Client: The target is a DUF493 domain-containing protein from the FCB group: MQLDPNSTKDFFMIEGPSEIEYPCLWNFKIIGREEEHMRRAIAKIVGNSDYTLTFSNQSRHGKYRSLNLDMVVLDESHRLNIYEALRHHRSIQIVL

The starting nanobody is: QVKLEESGGGSVQAGGSLRLSCAASGHLGDLEFIGWFRQVPGKEREGVARIMIDFFVRWYADSVRDRFTISQDNAKNTVYLQMNSLKLEDTAIYYCTLLSEDDDDDDHFYIVWGQGTQVTVSS

Structure prediction before any mutation:
């Protein structure tokens, strides 16, 4: 049984609220292979905004690790712009 | 070859609880989800819950949110679905499902399906 690569990306969706009141503190869970590269990418994308970036977990064989990015998002456009920038960065495998 | 061992099904009265287990063995990777789909005879399979292994990211169908909890044990090979406040409409065959990255290419995923376990909720 095989899945379409595009449909398997639905497995990366996380549970979220149906309504979001802005501004709010948001947590992005960021998964990638190299922590140092991921931290540099995040710093560049978030810029001068205040944020906290903490190590979270590592996969079974250590191929992937996750960082929690906590920051205030000002509105939907701000949140989605950060999400898209993170998601498309070569050092970042998955953003949840 | 990955193999899924399912257990924990059975019959219960409405309002009761059951816990399903799914143990994965064989060649396991680093980017994996384990979860459950369910099927009422004559209907399409529907997703129930899933967890991203080792990263603990969870998803629940709206119909089971707040009643079902999915969790991973410390061994990282077994996933549990705790089903509380069961309703008649929860009656179905529940299939454990694993989605796994096949190799270093993130576009190569495969799915393994369990054999299914019957859950029957009666009034």
């Amino acid at each position: 049984m095989q899945l379409d690569p595009n449909s398997t990306k639905d497995f990366f969706m996380i549970e979220g609220p149906s309504e979001i009141e802005y501004p709010c503190l948001w947590n992005f869970k960021i998964i990638g292979r190299e922590e140092e590269h991921m931290r540099r990418a995040i710093a560049k994308i978030v810029g001068n905004s205040d944020y906290t970036l903490t190590f979270s977990n590592q996969s079974r064989h250590g191929k992937y690790r996750s960082l929690n990015l906590d920051m205030v998002v000002l509105d939907e456009s701000h949140r989605l712009n950060i999400y898209e920038a993170l998601r498309h960065h070569r050092s970042i495998q998955i953003v949840l | 070859q990955v193999k899924l061992e399912e257990s924990g099904g059975g019959s219960v009265q409405a309002g009761g609880s059951l816990r399903l287990s799914c143990a994965a063995s064989g060649h396991l990777g680093d980017l994996e989800f384990i979860g459950w789909f369910r099927q009422v005879p004559g209907k399409e399979r529907e997703g129930v819950a899933r967890i991203m292994i080792d990263f603990f990211v969870r998803w629940y169908a709206d119909s089971v949110r707040d009643r079902f909890t999915i969790s991973q044990d410390n061994a990282k090979n077994t996933v549990y679905l705790q089903m509380n406040s069961l309703k008649l409409e929860d009656t179905a065959i529940y299939y454990c499902t694993l989605l796994s990255e096949d190799d270093d290419d993130d576009d190569h995923f495969y799915i393994v399906w369990g054999q299914g376990t019957q859950v029957t909720v009666s009034s």

Consultant: Every structure and outcome here is a computed prediction rather than a measurement.

Client: The first step is D30W, numbering sequentially along each chain. In CDR1, the binder's D30 hydrogen-bonds to target S59, H61 and G62 and lies against K63 and Y64. Keep or toss, binding-wise?

Consultant: Toss; predicted binding worsens sharply. No reliable pose emerges. Tryptophan is probably too bulky for this loop and cannot reproduce the carboxylate's hydrogen bonds.

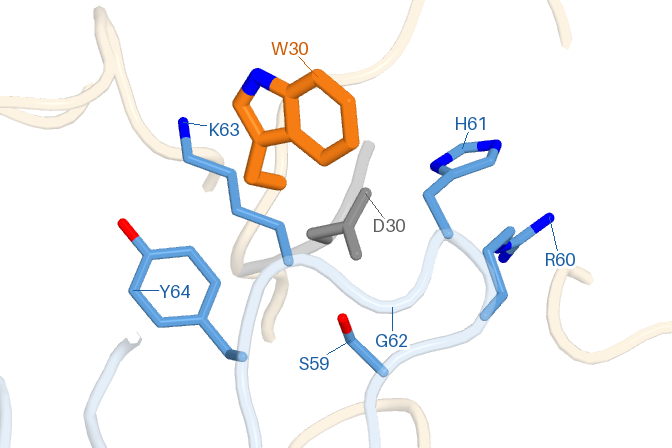
D30W beside target S59 through Y64, with the old side chain gray, the new one orange and target residues blue. Only one of the repeated predictions is pictured each time, with dashes for its possible hydrogen bonds; a bond that most other predictions lack is treated as absent in the text.

Client: Next are L28S in CDR1 and F55K in CDR2. L28 touches target R60, while F55 nestles among I31, N57 through S59, and Y64 through S66. In which direction do they push binding?

Consultant: Steeply downward in the prediction, with no dependable placement of the binder. Putting a charge where a well-packed ring sat is the likelier cause, but the substitutions are not separated.

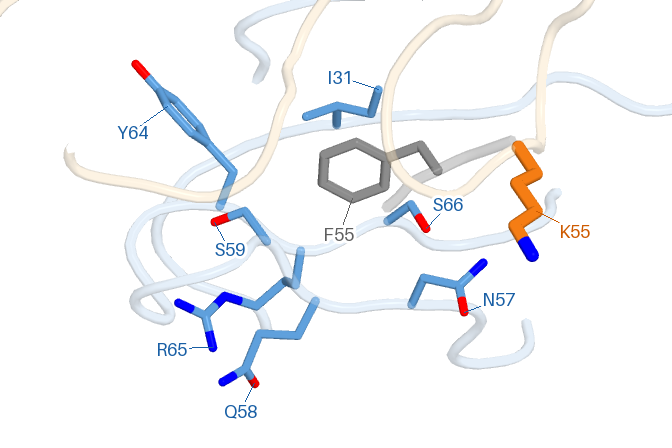
F55K laid onto the earlier pose, among target I31, N57, Y64 and S66.

Client: Rate D30E with R50N: helps, hurts, or neutral? D30 holds the target loop around H61, and R50 in CDR2 rests on target F11.

Consultant: Helps, as modelled, so this becomes the reference, the best design so far and the base for further substitutions. The pose shifts. E30 hydrogen-bonds to target S59 and the backbone of H61, G62 and K63. N50 bonds to the F11 backbone and touches F11 and F12. Longer reach at 30 and less bulk and charge at 50 may each contribute.

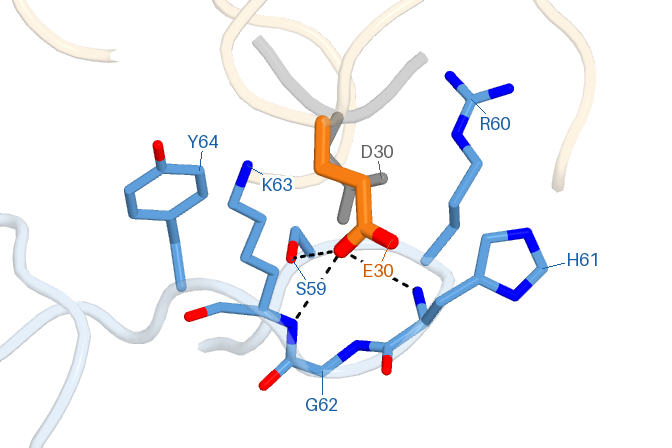
D30E against the target loop from S59 to Y64.

Client: N50L replaces that asparagine beside target F11 and F12. Keep or toss?

Consultant: Either. Predicted binding is essentially unaffected, and N50 stays. In a shifted pose, leucine meets target L3 and F11. Nonpolar contact may make up for the lost hydrogen bond.

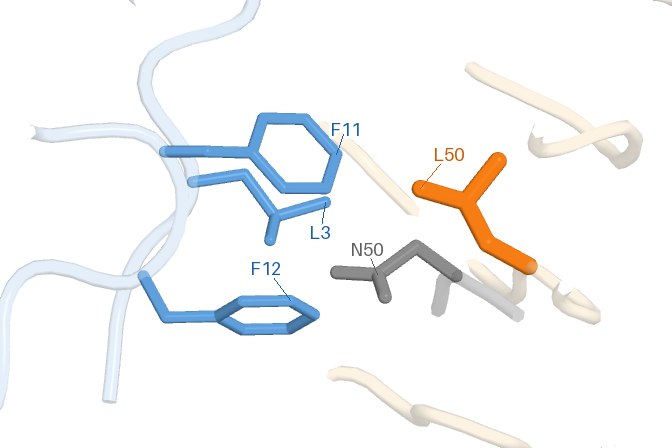
N50L with target L3, F11 and F12.

Client: In CDR2, M52 touches target I31, and D54 holds R60 through a salt bridge and a bond to its backbone. Which way do M52V and D54Y push binding?

Consultant: Far downward, by the prediction. V52 only grazes target L96, and Y54 hydrogen-bonds to R60 without pairing charges. Losing the I31 contact, the salt bridge or both could explain it.

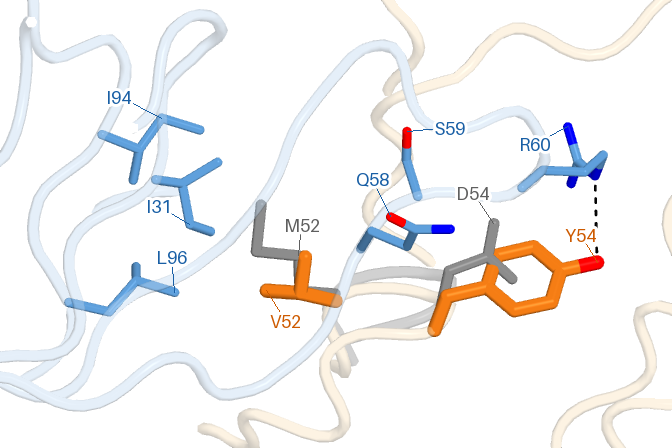
M52V and D54Y near target I31, R60 and L96.

Client: Rate L31H with F33W, both in CDR1. L31 sits against target Y64 and I94, and F33 against F12, M13 and I94.

Consultant: The pair hurts predicted binding badly, leaving no trustworthy pose. This largely hydrophobic patch may reject the more polar histidine, the larger tryptophan or both.

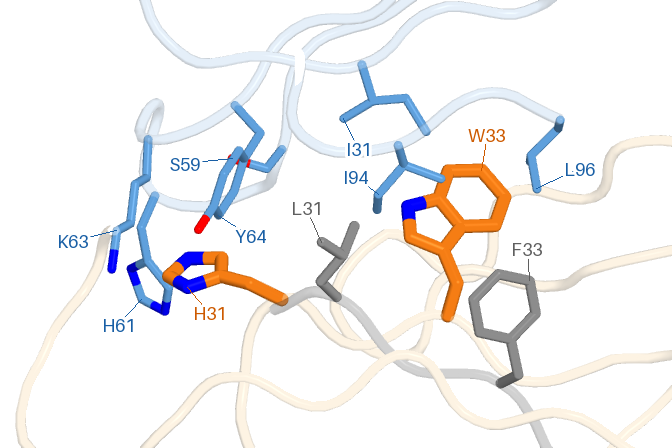
L31H and F33W with target I31, Y64, I94 and L96.

Client: V57 in CDR2 contacts target K29 and L96. E101 in CDR3 forms a salt bridge with K63 and a hydrogen bond with Y64. V57I with E101L: keep or toss?

Consultant: Keep; computed binding improves, making this the reference. I57 retains both partners, perhaps filling the space better, while L101 moves to target I94. As the pose shifts, binder F55 and D103 gain backbone hydrogen bonds to N57 and Y64, and binder E32 loses its salt bridge to R60. This step alone cannot divide the credit.

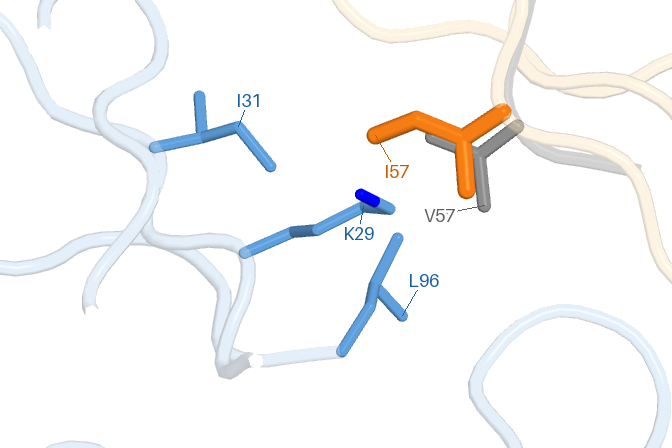
V57I beside target K29, I31 and L96.

Client: Where do N50R and F109W push binding? N50 lies against target F11 and F12, and F109 in CDR3 against P5, N6 and K9.

Consultant: Downward, as predicted here. R50 bonds to the target's F11 backbone but leaves F12, and W109 moves to T8 and I94. Binder L31 and L101 both lose I94, suggesting that the added bulk displaces useful packing.

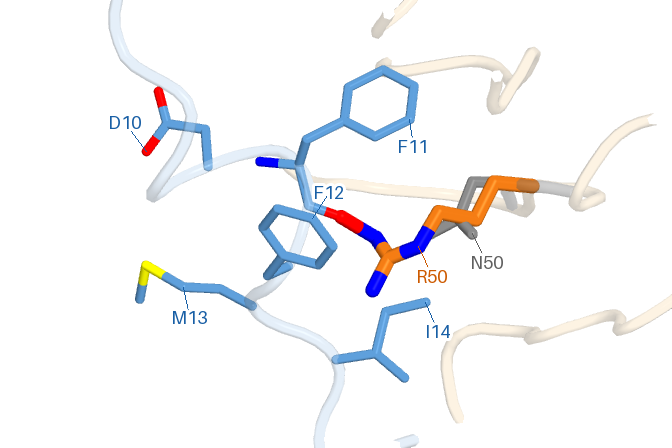
N50R alongside target D10 through I14.

Client: Rate I111V, at a CDR3 position touching target P5 and T8.

Consultant: Neutral in the prediction, so I111 stays. Valine makes no lasting target contact, which suggests that those contacts are dispensable in this design.

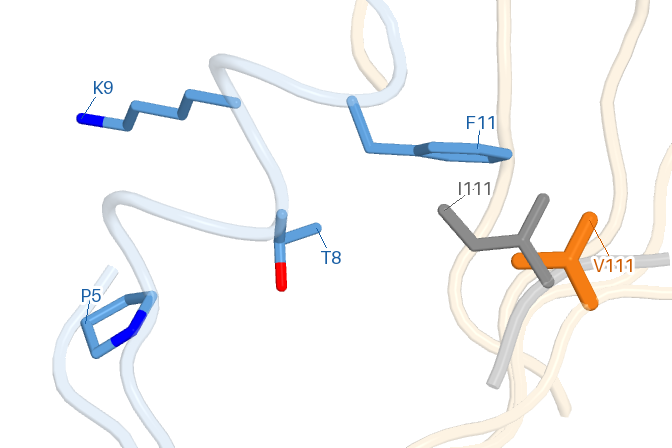
I111V near target P5, T8, K9 and F11.

Client: L99 in CDR3 leans on target K9 and F12. L99V: keep or toss?

Consultant: Toss; expected binding worsens. V99 touches target F11 and F12 but misses K9. Binder F109 also loses K9, and D103 loses its backbone bond to Y64. Leucine's reach may help position the rest of CDR3.

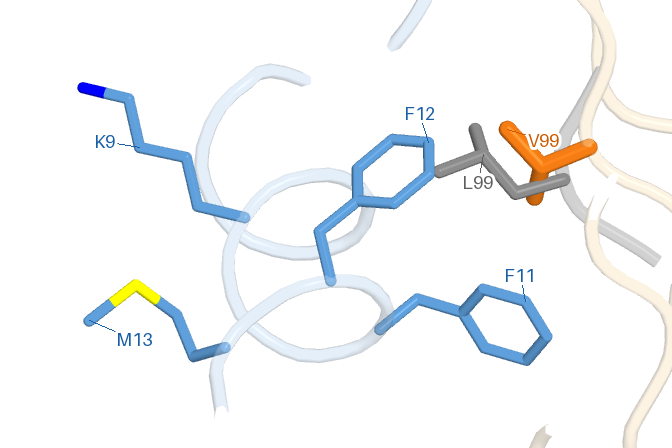
L99V with target K9, F11, F12 and M13.

Client: In which direction do L99P and D106N push binding? L99 contacts target K9 and F12, and D106, also in CDR3, makes a backbone hydrogen bond to K9.

Consultant: Sharply downward, as modelled. P99 touches only target F11, N106 has no stable partner, and binder F109 again loses K9. Proline may distort the loop, although D106N could share the blame.

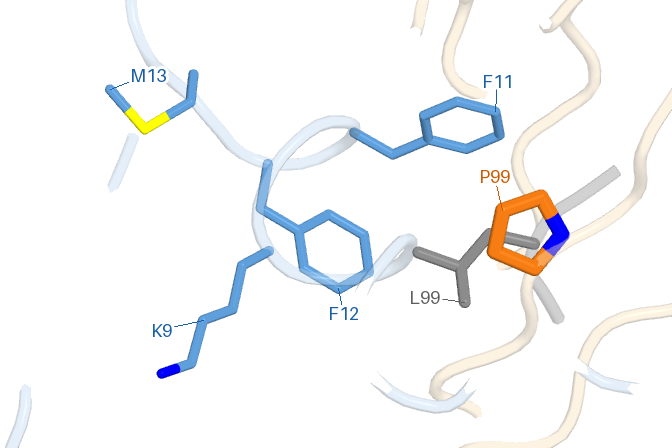
L99P beside target K9, F11, F12 and M13.

Client: Rate L101E, which restores the original glutamate where leucine touches target I94.

Consultant: Neutral for predicted binding; the reference keeps L101. Glutamate regains the salt bridge to target K63 and the hydrogen bond to Y64, apparently a fair trade for hydrophobic contact. That points to V57I as the main source of the earlier paired gain.

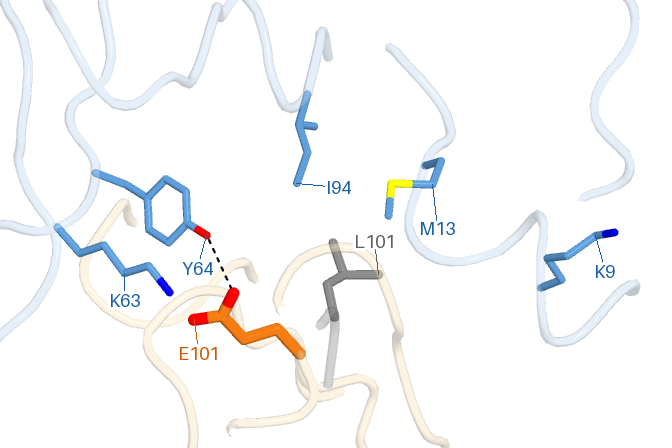
L101E among target M13, K63, Y64 and I94.

Client: H108 in CDR3 has no persistent contact with the target. H108V: keep or toss?

Consultant: Keep; predicted binding improves, and this is now the reference. Valine has no regular partner either, though binder D103 gains contact with target Y64. The contacts do not really explain the gain; an effect on loop shape is possible.

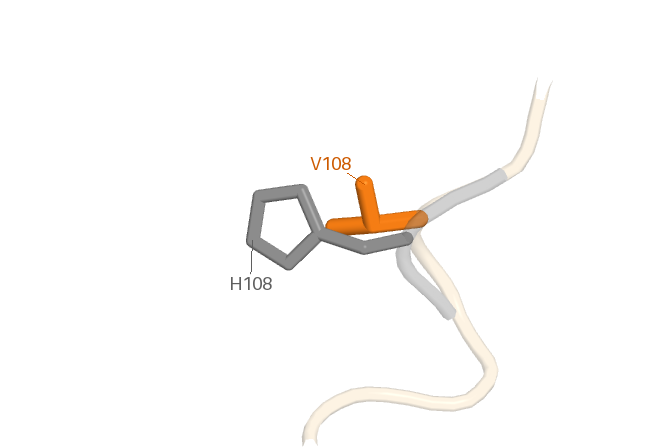
H108V, with no target residue close enough to draw.

Client: L101 now touches target M13 and I94, and I111 touches P5 and T8. Which way do L101E and I111V together push binding?

Consultant: Far downward in the prediction, although each was neutral on the previous reference. E101 engages target K63 and Y64, while V111 merely brushes L3. The pose shifts, binder F55 loses I31, and D103 loses its K63 salt bridge and Y64 contact. The two hydrophobic side chains may cover for each other, though V108 could also alter what is tolerated.

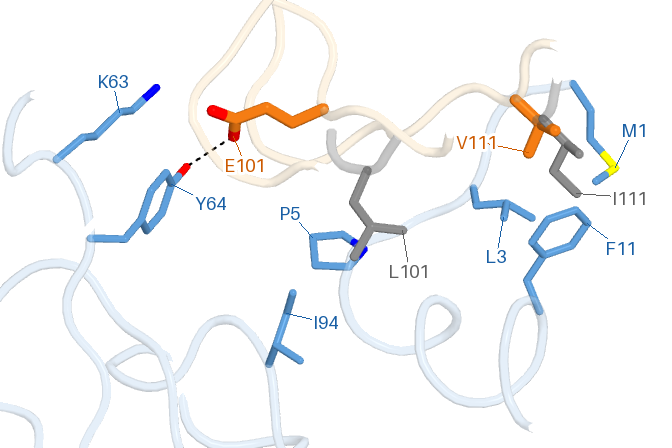
L101E and I111V with target L3, P5, K63, Y64 and I94.

Client: Rate W59M with I111V. W59 in CDR2 lies against target F11 and E15 and bonds to the E15 backbone; I111 meets P5 and T8.

Consultant: The pair hurts computed binding. In a shifted pose, M59 touches target F12 and I14, V111 has no consistent contact, and binder F55 loses I31. Methionine lacks tryptophan's broad ring and hydrogen-bond donor, which may matter, but its effect is not isolated.

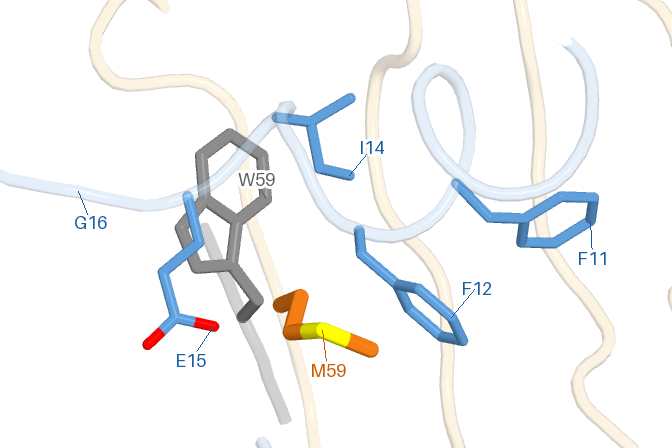
W59M near target F11, F12, I14 and E15.

Client: W59M with L101E: keep or toss? W59 holds target F11 and E15, and L101 touches M13 and I94.

Consultant: Toss; modelled binding worsens. The pose moves, M59 meets target L96, E101 pairs with K63 and Y64, and binder N50 loses its bond to F11. Both designs with M59 fall behind, hinting that tryptophan is useful, though each carries another substitution.

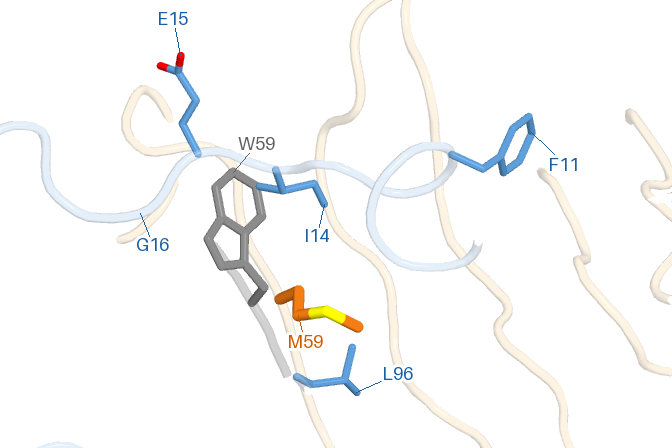
W59M with target F11, I14, E15 and L96.

Client: Which design comes out best overall?

Consultant: The one carrying D30E, R50N, V57I, E101L and H108V. It is predicted to bind far better than the start, with a confidently modelled interface: QVKLEESGGGSVQAGGSLRLSCAASGHLGELEFIGWFRQVPGKEREGVANIMIDFFIRWYADSVRDRFTISQDNAKNTVYLQMNSLKLEDTAIYYCTLLSLDDDDDDVFYIVWGQGTQVTVSS

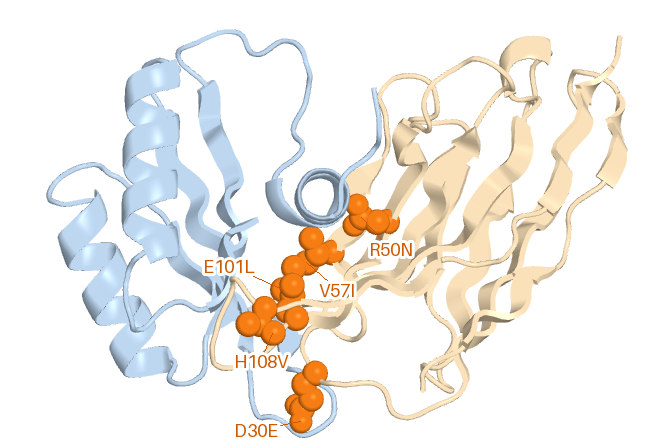
The whole final complex, with the target pale blue, the binder pale orange and side chains that differ from the start as orange spheres.

Client: What does this target want from a binder?

Consultant: The predictions favor acidic side chains at the target's S59 to K63 loop, with binder E30 accepting hydrogen bonds and D54 pairing with R60. Binder D103 and D104 add salt bridges to target R33, and D103 to K63.

Beside that loop, they favor hydrophobic coverage of target I31, Y64, I94 and L96 by binder L31, M52, F55 and I57. Around target F11 and F12, they favor aromatic F33 and W59, leucine at 99, and a modest, uncharged residue at 50, either asparagine or leucine. Valine is preferred to histidine at 108 despite making no lasting contact.

They disfavor tryptophan at 30, shortening L99, and giving up L101 and I111 together. Lysine at 55, histidine at 31, valine at 52, methionine at 59, proline at 99 and extra bulk at 33, 50, 54 or 109 also look risky, though that evidence comes only from paired substitutions.